Q: What is the target, and where is the site?

A: It is an MmcQ/YjbR family DNA-binding protein from Enterobacterales. The site is a mostly helical surface with adjoining loops.

Q: Here is the target: MTNSDLLTYCMSKPGAEQSVHSDWKATQIKSNGVLFAMVHEVKGRPAVSLKSTPALAELLREEHNDIFPSQHLNKSHWSTLYLDGSLKDSQIYYLVDASFDQIATVK

And the starting antibody Fv: VH: EVQLVQSGAEVKKPGASVKVSCKASGYTFEYYPMHWVRQAPGQGLEWIGYILPYLGRTTYARKFQGRVTMTADTSTSTVYMELSSLRSEDTAVYYCARSGLLSYRSLLYWGQGTLVTVSS VL: DVQVTQSPSSLSASVGDRVTITCRSSQSLSFFNGFDLLSWYLHKPGKAPQLLIYEASSRASGVPDRFSGSGSGTDFTLTISSLQPEDFATYYCQQAVGNKATFGQGTKVEIK

Computed backbone of the complex, before any changes:
Amino acid sequence: MTNSDLLTYCMSKPGAEQSVHSDWKATQIKSNGVLFAMVHEVKGRPAVSLKSTPALAELLREEHNDIFPSQHLNKSHWSTLYLDGSLKDSQIYYLVDASFDQIATVK
Amino acid sequence: EVQLVQSGAEVKKPGASVKVSCKASGYTFEYYPMHWVRQAPGQGLEWIGYILPYLGRTTYARKFQGRVTMTADTSTSTVYMELSSLRSEDTAVYYCARSGLLSYRSLLYWGQGTLVTVSS
Amino acid sequence: DVQVTQSPSSLSASVGDRVTITCRSSQSLSFFNGFDLLSWYLHKPGKAPQLLIYEASSRASGVPDRFSGSGSGTDFTLTISSLQPEDFATYYCQQAVGNKATFGQGTKVEIK
Repeated sequence: MTNSDLLTYCMSKPGAEQSVHSDWKATQIKSNGVLFAMVHEVKGRPAVSLKSTPALAELLREEHNDIFPSQHLNKSHWSTLYLDGSLKDSQIYYLVDASFDQIATVK
Repeated sequence: EVQLVQSGAEVKKPGASVKVSCKASGYTFEYYPMHWVRQAPGQGLEWIGYILPYLGRTTYARKFQGRVTMTADTSTSTVYMELSSLRSEDTAVYYCARSGLLSYRSLLYWGQGTLVTVSS
Repeated sequence: DVQVTQSPSSLSASVGDRVTITCRSSQSLSFFNGFDLLSWYLHKPGKAPQLLIYEASSRASGVPDRFSGSGSGTDFTLTISSLQPEDFATYYCQQAVGNKATFGQGTKVEIK
């Protein structure tokens, strides 16, 4: 999938708003002011950074060579993955949903 | 090797409650939803709901809302399903089930089933 | 709630036959224009259900090639290309849209 495809999906989440972080050349997506996705490029490839618990992040990185710690965000909670890598689109959408769920109970 | 081991068969009277356990092993328990599905004699499969252990979040089928409670104990990697105000039509085999990694409610791993019999 | 209905309710077939089972949903199961949230299961008396197909057409690990899923939106098909003795069972479709799940009523495949 492309950055545009993923951005469209992230923006479908309740309360989603996007903004550009010019220093990181990244699009941040927040719901009610809380970040759940960052769409960018790593080594010229489309990528997304998503939030999870540290234990889930370690499990995902152990099982997937193309999931790695975020360069810019908290490395324990934030993992980066390529949109054109070995993950199926359904798996990428699942990880977006999981990231949004991390913040969806914030009142 | 993911394993889901359920508690033994139960016999209950109408109006009572039953609490079935499902002990998980071979994976990181708290990060996967645990589902419950039942099959009454001569009937099809019926989804009851799920619990996400690390958030305590539950979702129940409308038919069971108000009668079912799911809880999780992360220290023992065990999920419980309690069904109250039992009726004869609640006689069924109850299964716990877990999805595969990164999949939407596609139930890959199943417990052995627990027969609950509700009779006078 | 999303409802799914299977057809036929039962069928009789011989070993080697091609078998098709349909599943129809009350609402579209398409997930963000990329795939459909429909699964197929095999269930034998005294055993736990077995996942065969997920996301309409993806075969679960260890499931033989004779099982295939197709369809999109509201109409789905499970195909068994050459029925084997171990395939006599009840088959269920299951939708997963909207954080809930619903099983079809089942299709019993019996030996002719």

How should I read the results?

A: All structures and binding changes are computed, not measured. Numbering is sequential along each chain. Binder residues carry VH or VL; the rest are the target's.

Q: VH L102 rests against L60, Q91, Y94 and L95. What does VH L102W do to binding?

A: It weakens predicted binding, so the start remains our reference, the best design so far. No reliable pose emerges; tryptophan may be too bulky here.

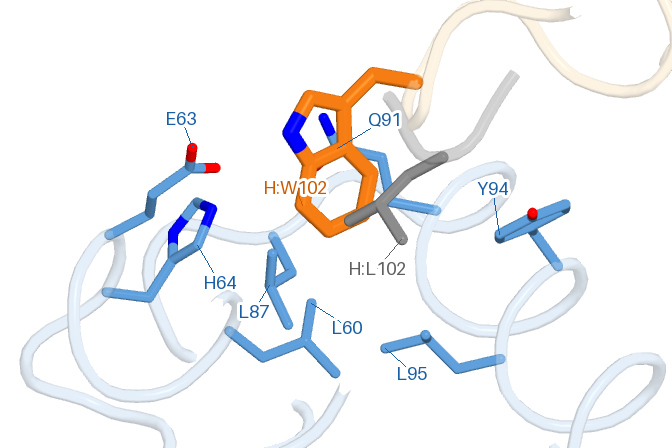
VH L102W near L60, Y94 and L95, with the old side chain gray, the new orange and target residues blue. Throughout, dashed lines are the polar contacts of just the one model drawn; the discussion ignores those that don't recur across predictions.

Q: VL G34 has no steady contact. Is VL G34R predicted to bind more strongly?

A: Yes, and it becomes the reference. Arginine forms salt bridges with D5 and D89 and lies against Y93. Pairing with those acids probably outweighs the packing lost between VH Y104 and D97.

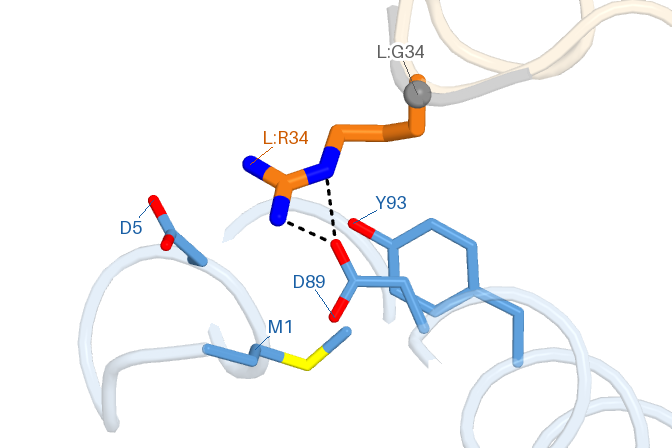
VL G34R with D5, D89 and Y93.

Q: VH Y104 touches Y94 and hydrogen-bonds to D97 and the backbone of Y93 and Y94. Does VH Y104K make the binder stickier?

A: No, less sticky, by prediction. Lysine touches Y94 and forms a salt bridge with D97, but the backbone bonds vanish and VL F32 leaves Y93. The charge pair apparently cannot compensate.

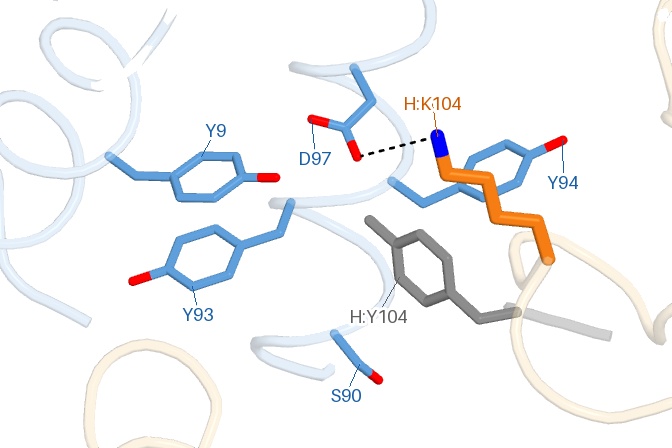
VH Y104K with Y93, Y94 and D97.

Q: VL F32 lies against T8, Y9, S12 and Y93. Tighter or looser after VL F32R?

A: Looser, in the model. Arginine keeps only Y9 and Y93, and its charge may suit this aromatic patch poorly.

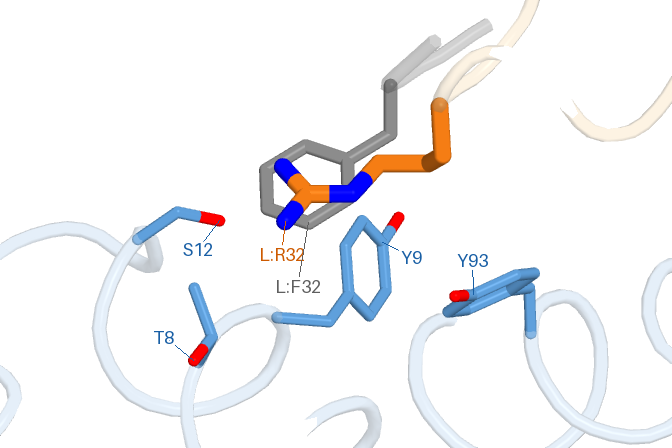
VL F32R with T8, Y9, S12 and Y93.

Q: Back to VH L102, against L60, Q91, Y94 and L95. Does VH L102V bind less or more avidly than the reference?

A: Far less avidly, the prediction says, with no dependable pose. Valine may be too short to reach those residues.

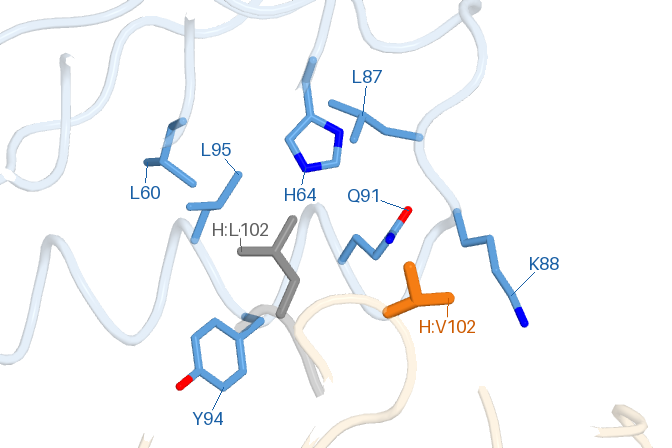
VH L102V overlaid on the reference pose, near L60, Y94 and L95.

Q: What does VH L102Y do at that same patch?

A: It greatly weakens predicted binding, again without a trustworthy pose. With larger and smaller replacements all losing, leucine's shape seems to matter.

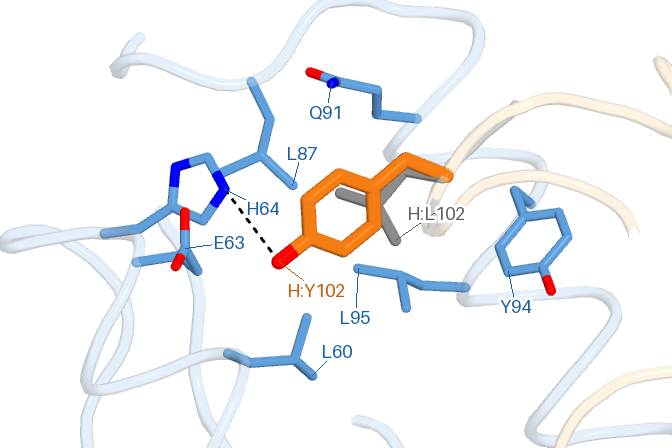
VH L102Y with L60, Q91, Y94 and L95.

Q: VH R57 forms a salt bridge with D101. Is VH R57H predicted to bind more strongly?

A: No, far more weakly. Its pose is uncertain, but histidine, shorter and mostly neutral, probably cannot sustain the bridge.

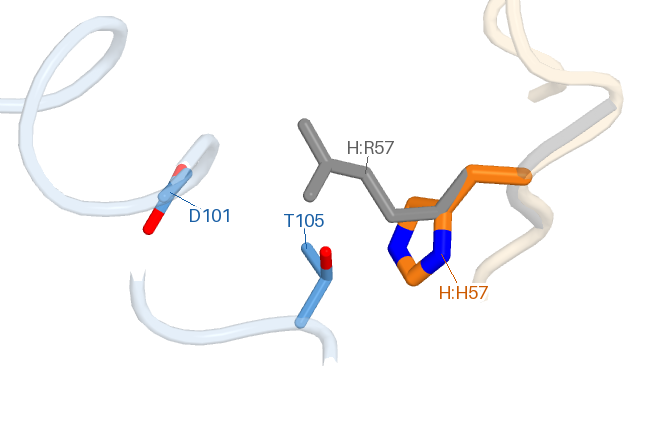
VH R57H overlaid on the reference pose, near D101 and T105.

Q: VL F35 sits against S90 and Y93. Does VL F35Y make the binder stickier?

A: No, it is predicted to be much less sticky, and cannot be placed reliably. The added hydroxyl may be costly to accommodate.

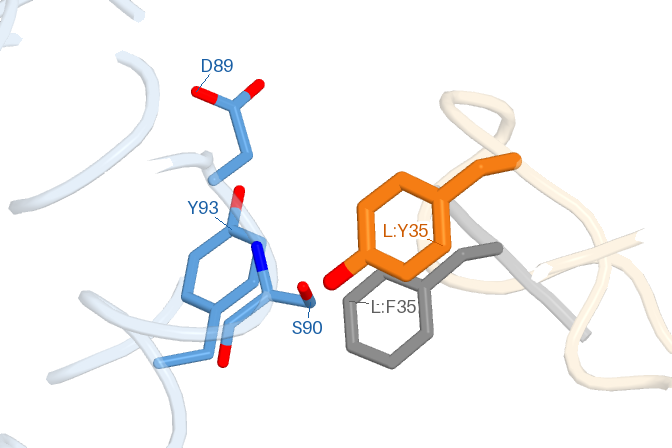
VL F35Y with D89, S90 and Y93.

Q: VL F32 still touches T8, Y9, S12 and Y93. Tighter or looser after VL F32V?

A: Neither, really, as computed, so the reference stands. Valine keeps Y9 and Y93. VL F35 gains D89, while VL R34 leaves Y93 and VL S58 loses its hydrogen bond to K88. A smaller nonpolar group seems sufficient here.

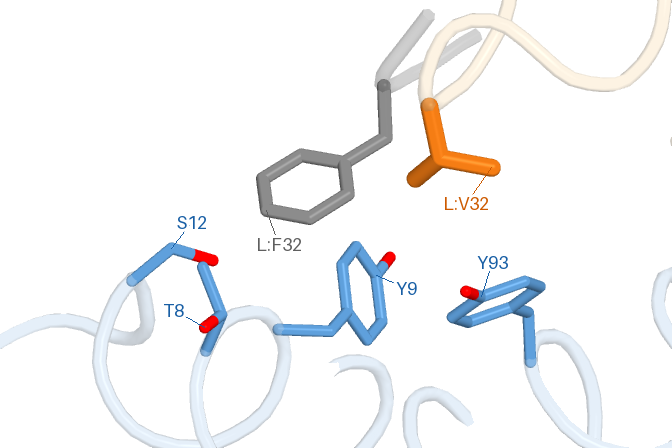
VL F32V with T8, Y9, S12 and Y93.

Q: VH Y31 contacts A55, L56 and L59. Does VH Y31F bind less or more avidly?

A: More avidly, by prediction, and the mutation joins VL G34R in the reference. The contacts are unchanged and don't explain the gain; perhaps these nonpolar neighbors prefer a ring without a hydroxyl.

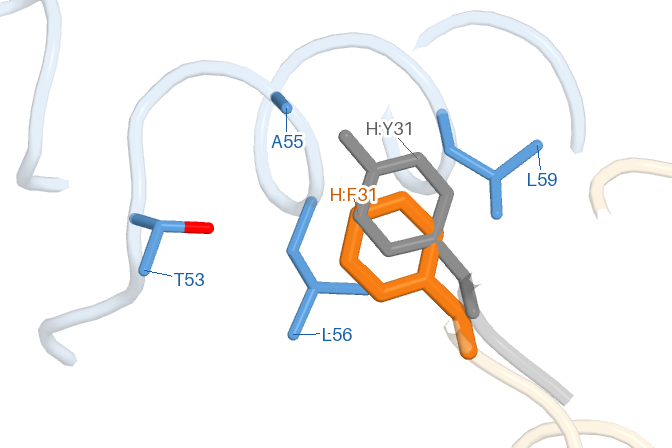
VH Y31F with A55, L56 and L59.

Q: VL F35 now touches D89, S90 and Y93. What does VL F35Y do to this reference?

A: It sharply weakens predicted binding. Tyrosine keeps those neighbors and VH Y54 gains T53, but VL F32 leaves Y93, and hydrogen bonds disappear from VH Y104 to the Y94 backbone and from VL S58 to K88. The hydroxyl may unsettle the surrounding fit.

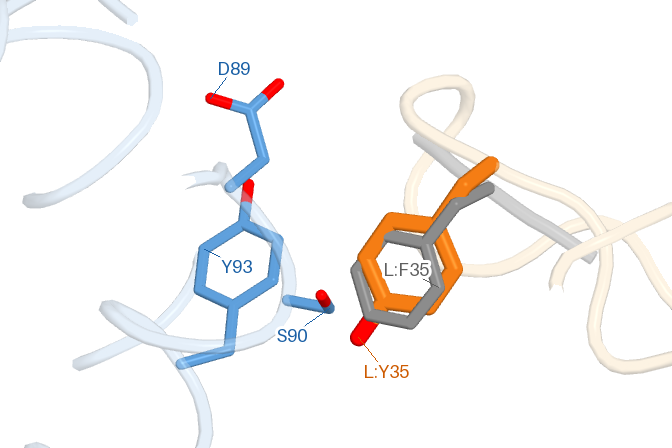
VL F35Y beside D89, S90 and Y93.

Q: VH Y104 touches S90 and Y94, still bonding to D97 and the Y93 and Y94 backbone. Is VH Y104K predicted to bind more strongly here?

A: No, more weakly. Lysine retains only the Y94 packing, and VL F32 loses T8. Tyrosine's combination of ring and hydrogen bonds again looks valuable.

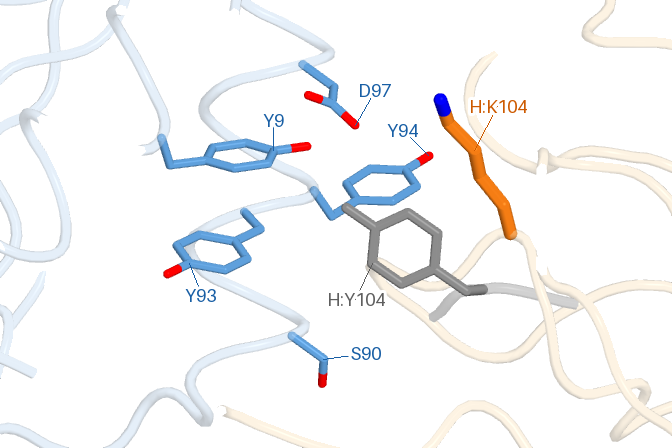
VH Y104K with S90, Y93, Y94 and D97.

Q: VH L101 touches L59. Does VH L101F make the binder stickier?

A: Yes, stickier in the model, and this mutant becomes the reference. The ring settles against L87, Q91, Y94 and L95, plausibly filling that largely hydrophobic patch better. VH F31 trades A55 for Y94 and L95, adding a backbone hydrogen bond with Y94. VH L102 loses L60 and VH R57 its D101 bridge, suggesting that the interface shifts.

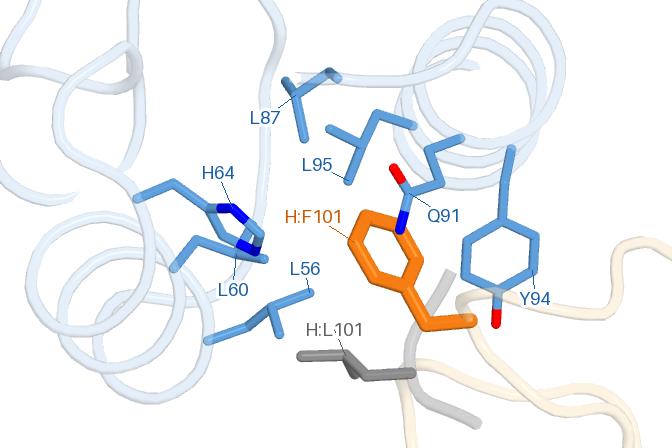
VH L101F with L87, Q91, Y94 and L95.

Q: VL F32 now meets Y9, S12 and Y93. Tighter or looser after VL F32R?

A: Much looser, as predicted. Arginine keeps both tyrosines and hydrogen-bonds to S12, while VL R34 adds packing with D5 and a hydrogen bond to Y93. These gains don't explain the loss; partly burying a charge might.

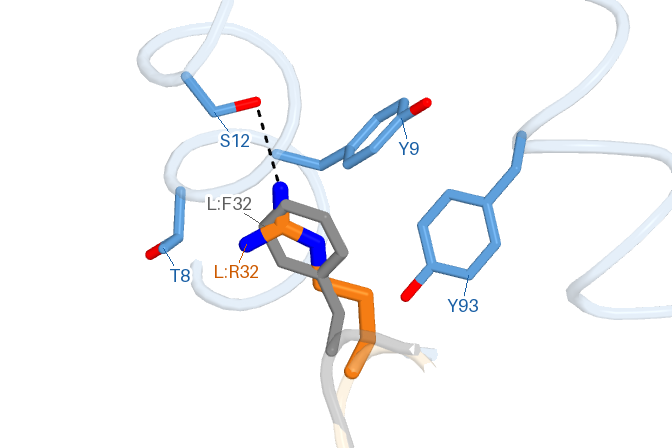
VL F32R beside Y9, S12 and Y93.

Q: VL S30 makes no lasting contact. Does VL S30N bind less or more avidly?

A: About equally, by prediction, so serine stays. Asparagine also has no steady partner, which likely explains the tie.

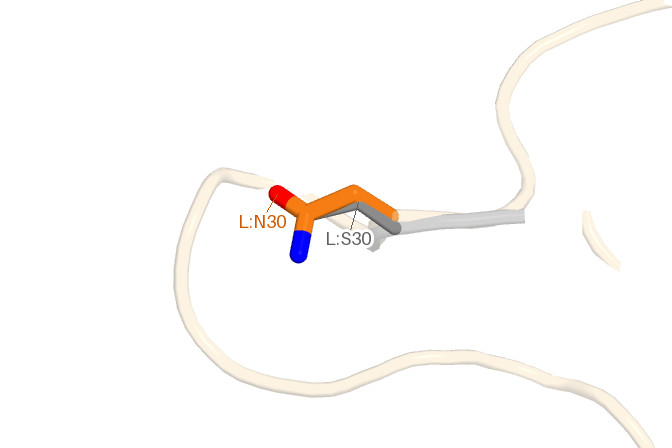
VL S30N, with no target residue close enough to draw.

Q: VL F35 still meets D89, S90 and Y93. What does VL F35Y do with VH F101 present?

A: It greatly weakens predicted binding and leaves the pose unresolved. The hydroxyl seems unwelcome in every background tried.

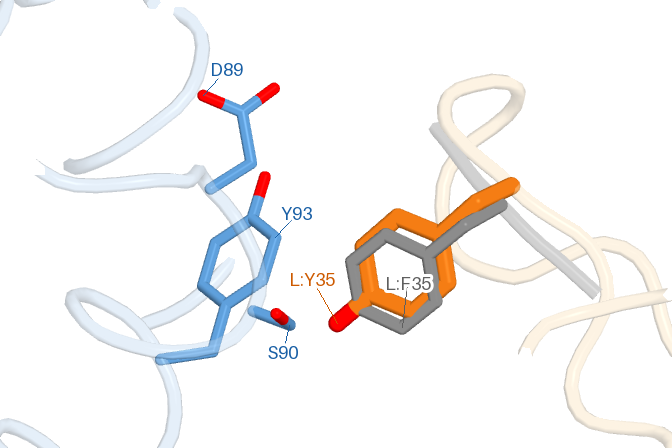
VL F35Y near D89, S90 and Y93.

Q: Which design is best overall?

A: VH Y31F/L101F with VL G34R. It is predicted to bind far better than the start, with moderate confidence in the modelled interface.

Its sequence: VH: EVQLVQSGAEVKKPGASVKVSCKASGYTFEFYPMHWVRQAPGQGLEWIGYILPYLGRTTYARKFQGRVTMTADTSTSTVYMELSSLRSEDTAVYYCARSGFLSYRSLLYWGQGTLVTVSS VL: DVQVTQSPSSLSASVGDRVTITCRSSQSLSFFNRFDLLSWYLHKPGKAPQLLIYEASSRASGVPDRFSGSGSGTDFTLTISSLQPEDFATYYCQQAVGNKATFGQGTKVEIK

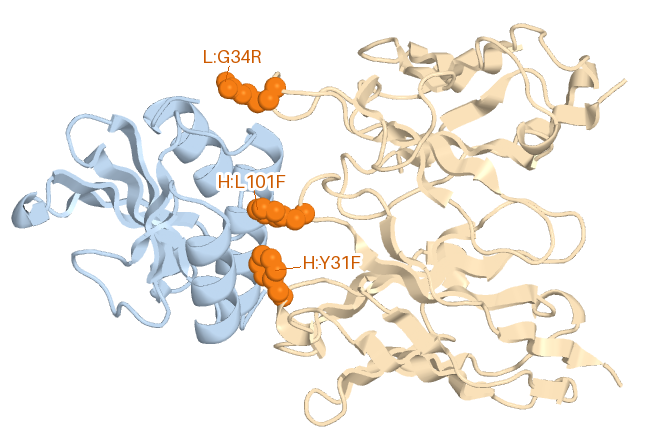
The final complex, target pale blue and binder pale orange, with VH Y31F/L101F and VL G34R as orange spheres.

Q: What does this target want from a binder?

A: The predictions favor nonpolar rings around Y93 and Y94, flanked by complementary charges. VH F31 and VH F101 cover Y94 and L95, while VL F31, VL F32 and VL F35 gather around Y93, with valine tolerated at VL 32. VH Y104 supplies packing and hydrogen bonds, finally to Y9 and D97. Arginine at VL 34 pairs with D5 and D89. Salt bridges from VH R105 to D97 and VL E55 to K88 also appear, though no mutant tests them.

The predictions disfavor tyrosine at VL 35, arginine at VL 32 and lysine at VH 104. They also favor keeping VH L102 and VH R57, although that evidence comes before VH L101F rearranges their contacts.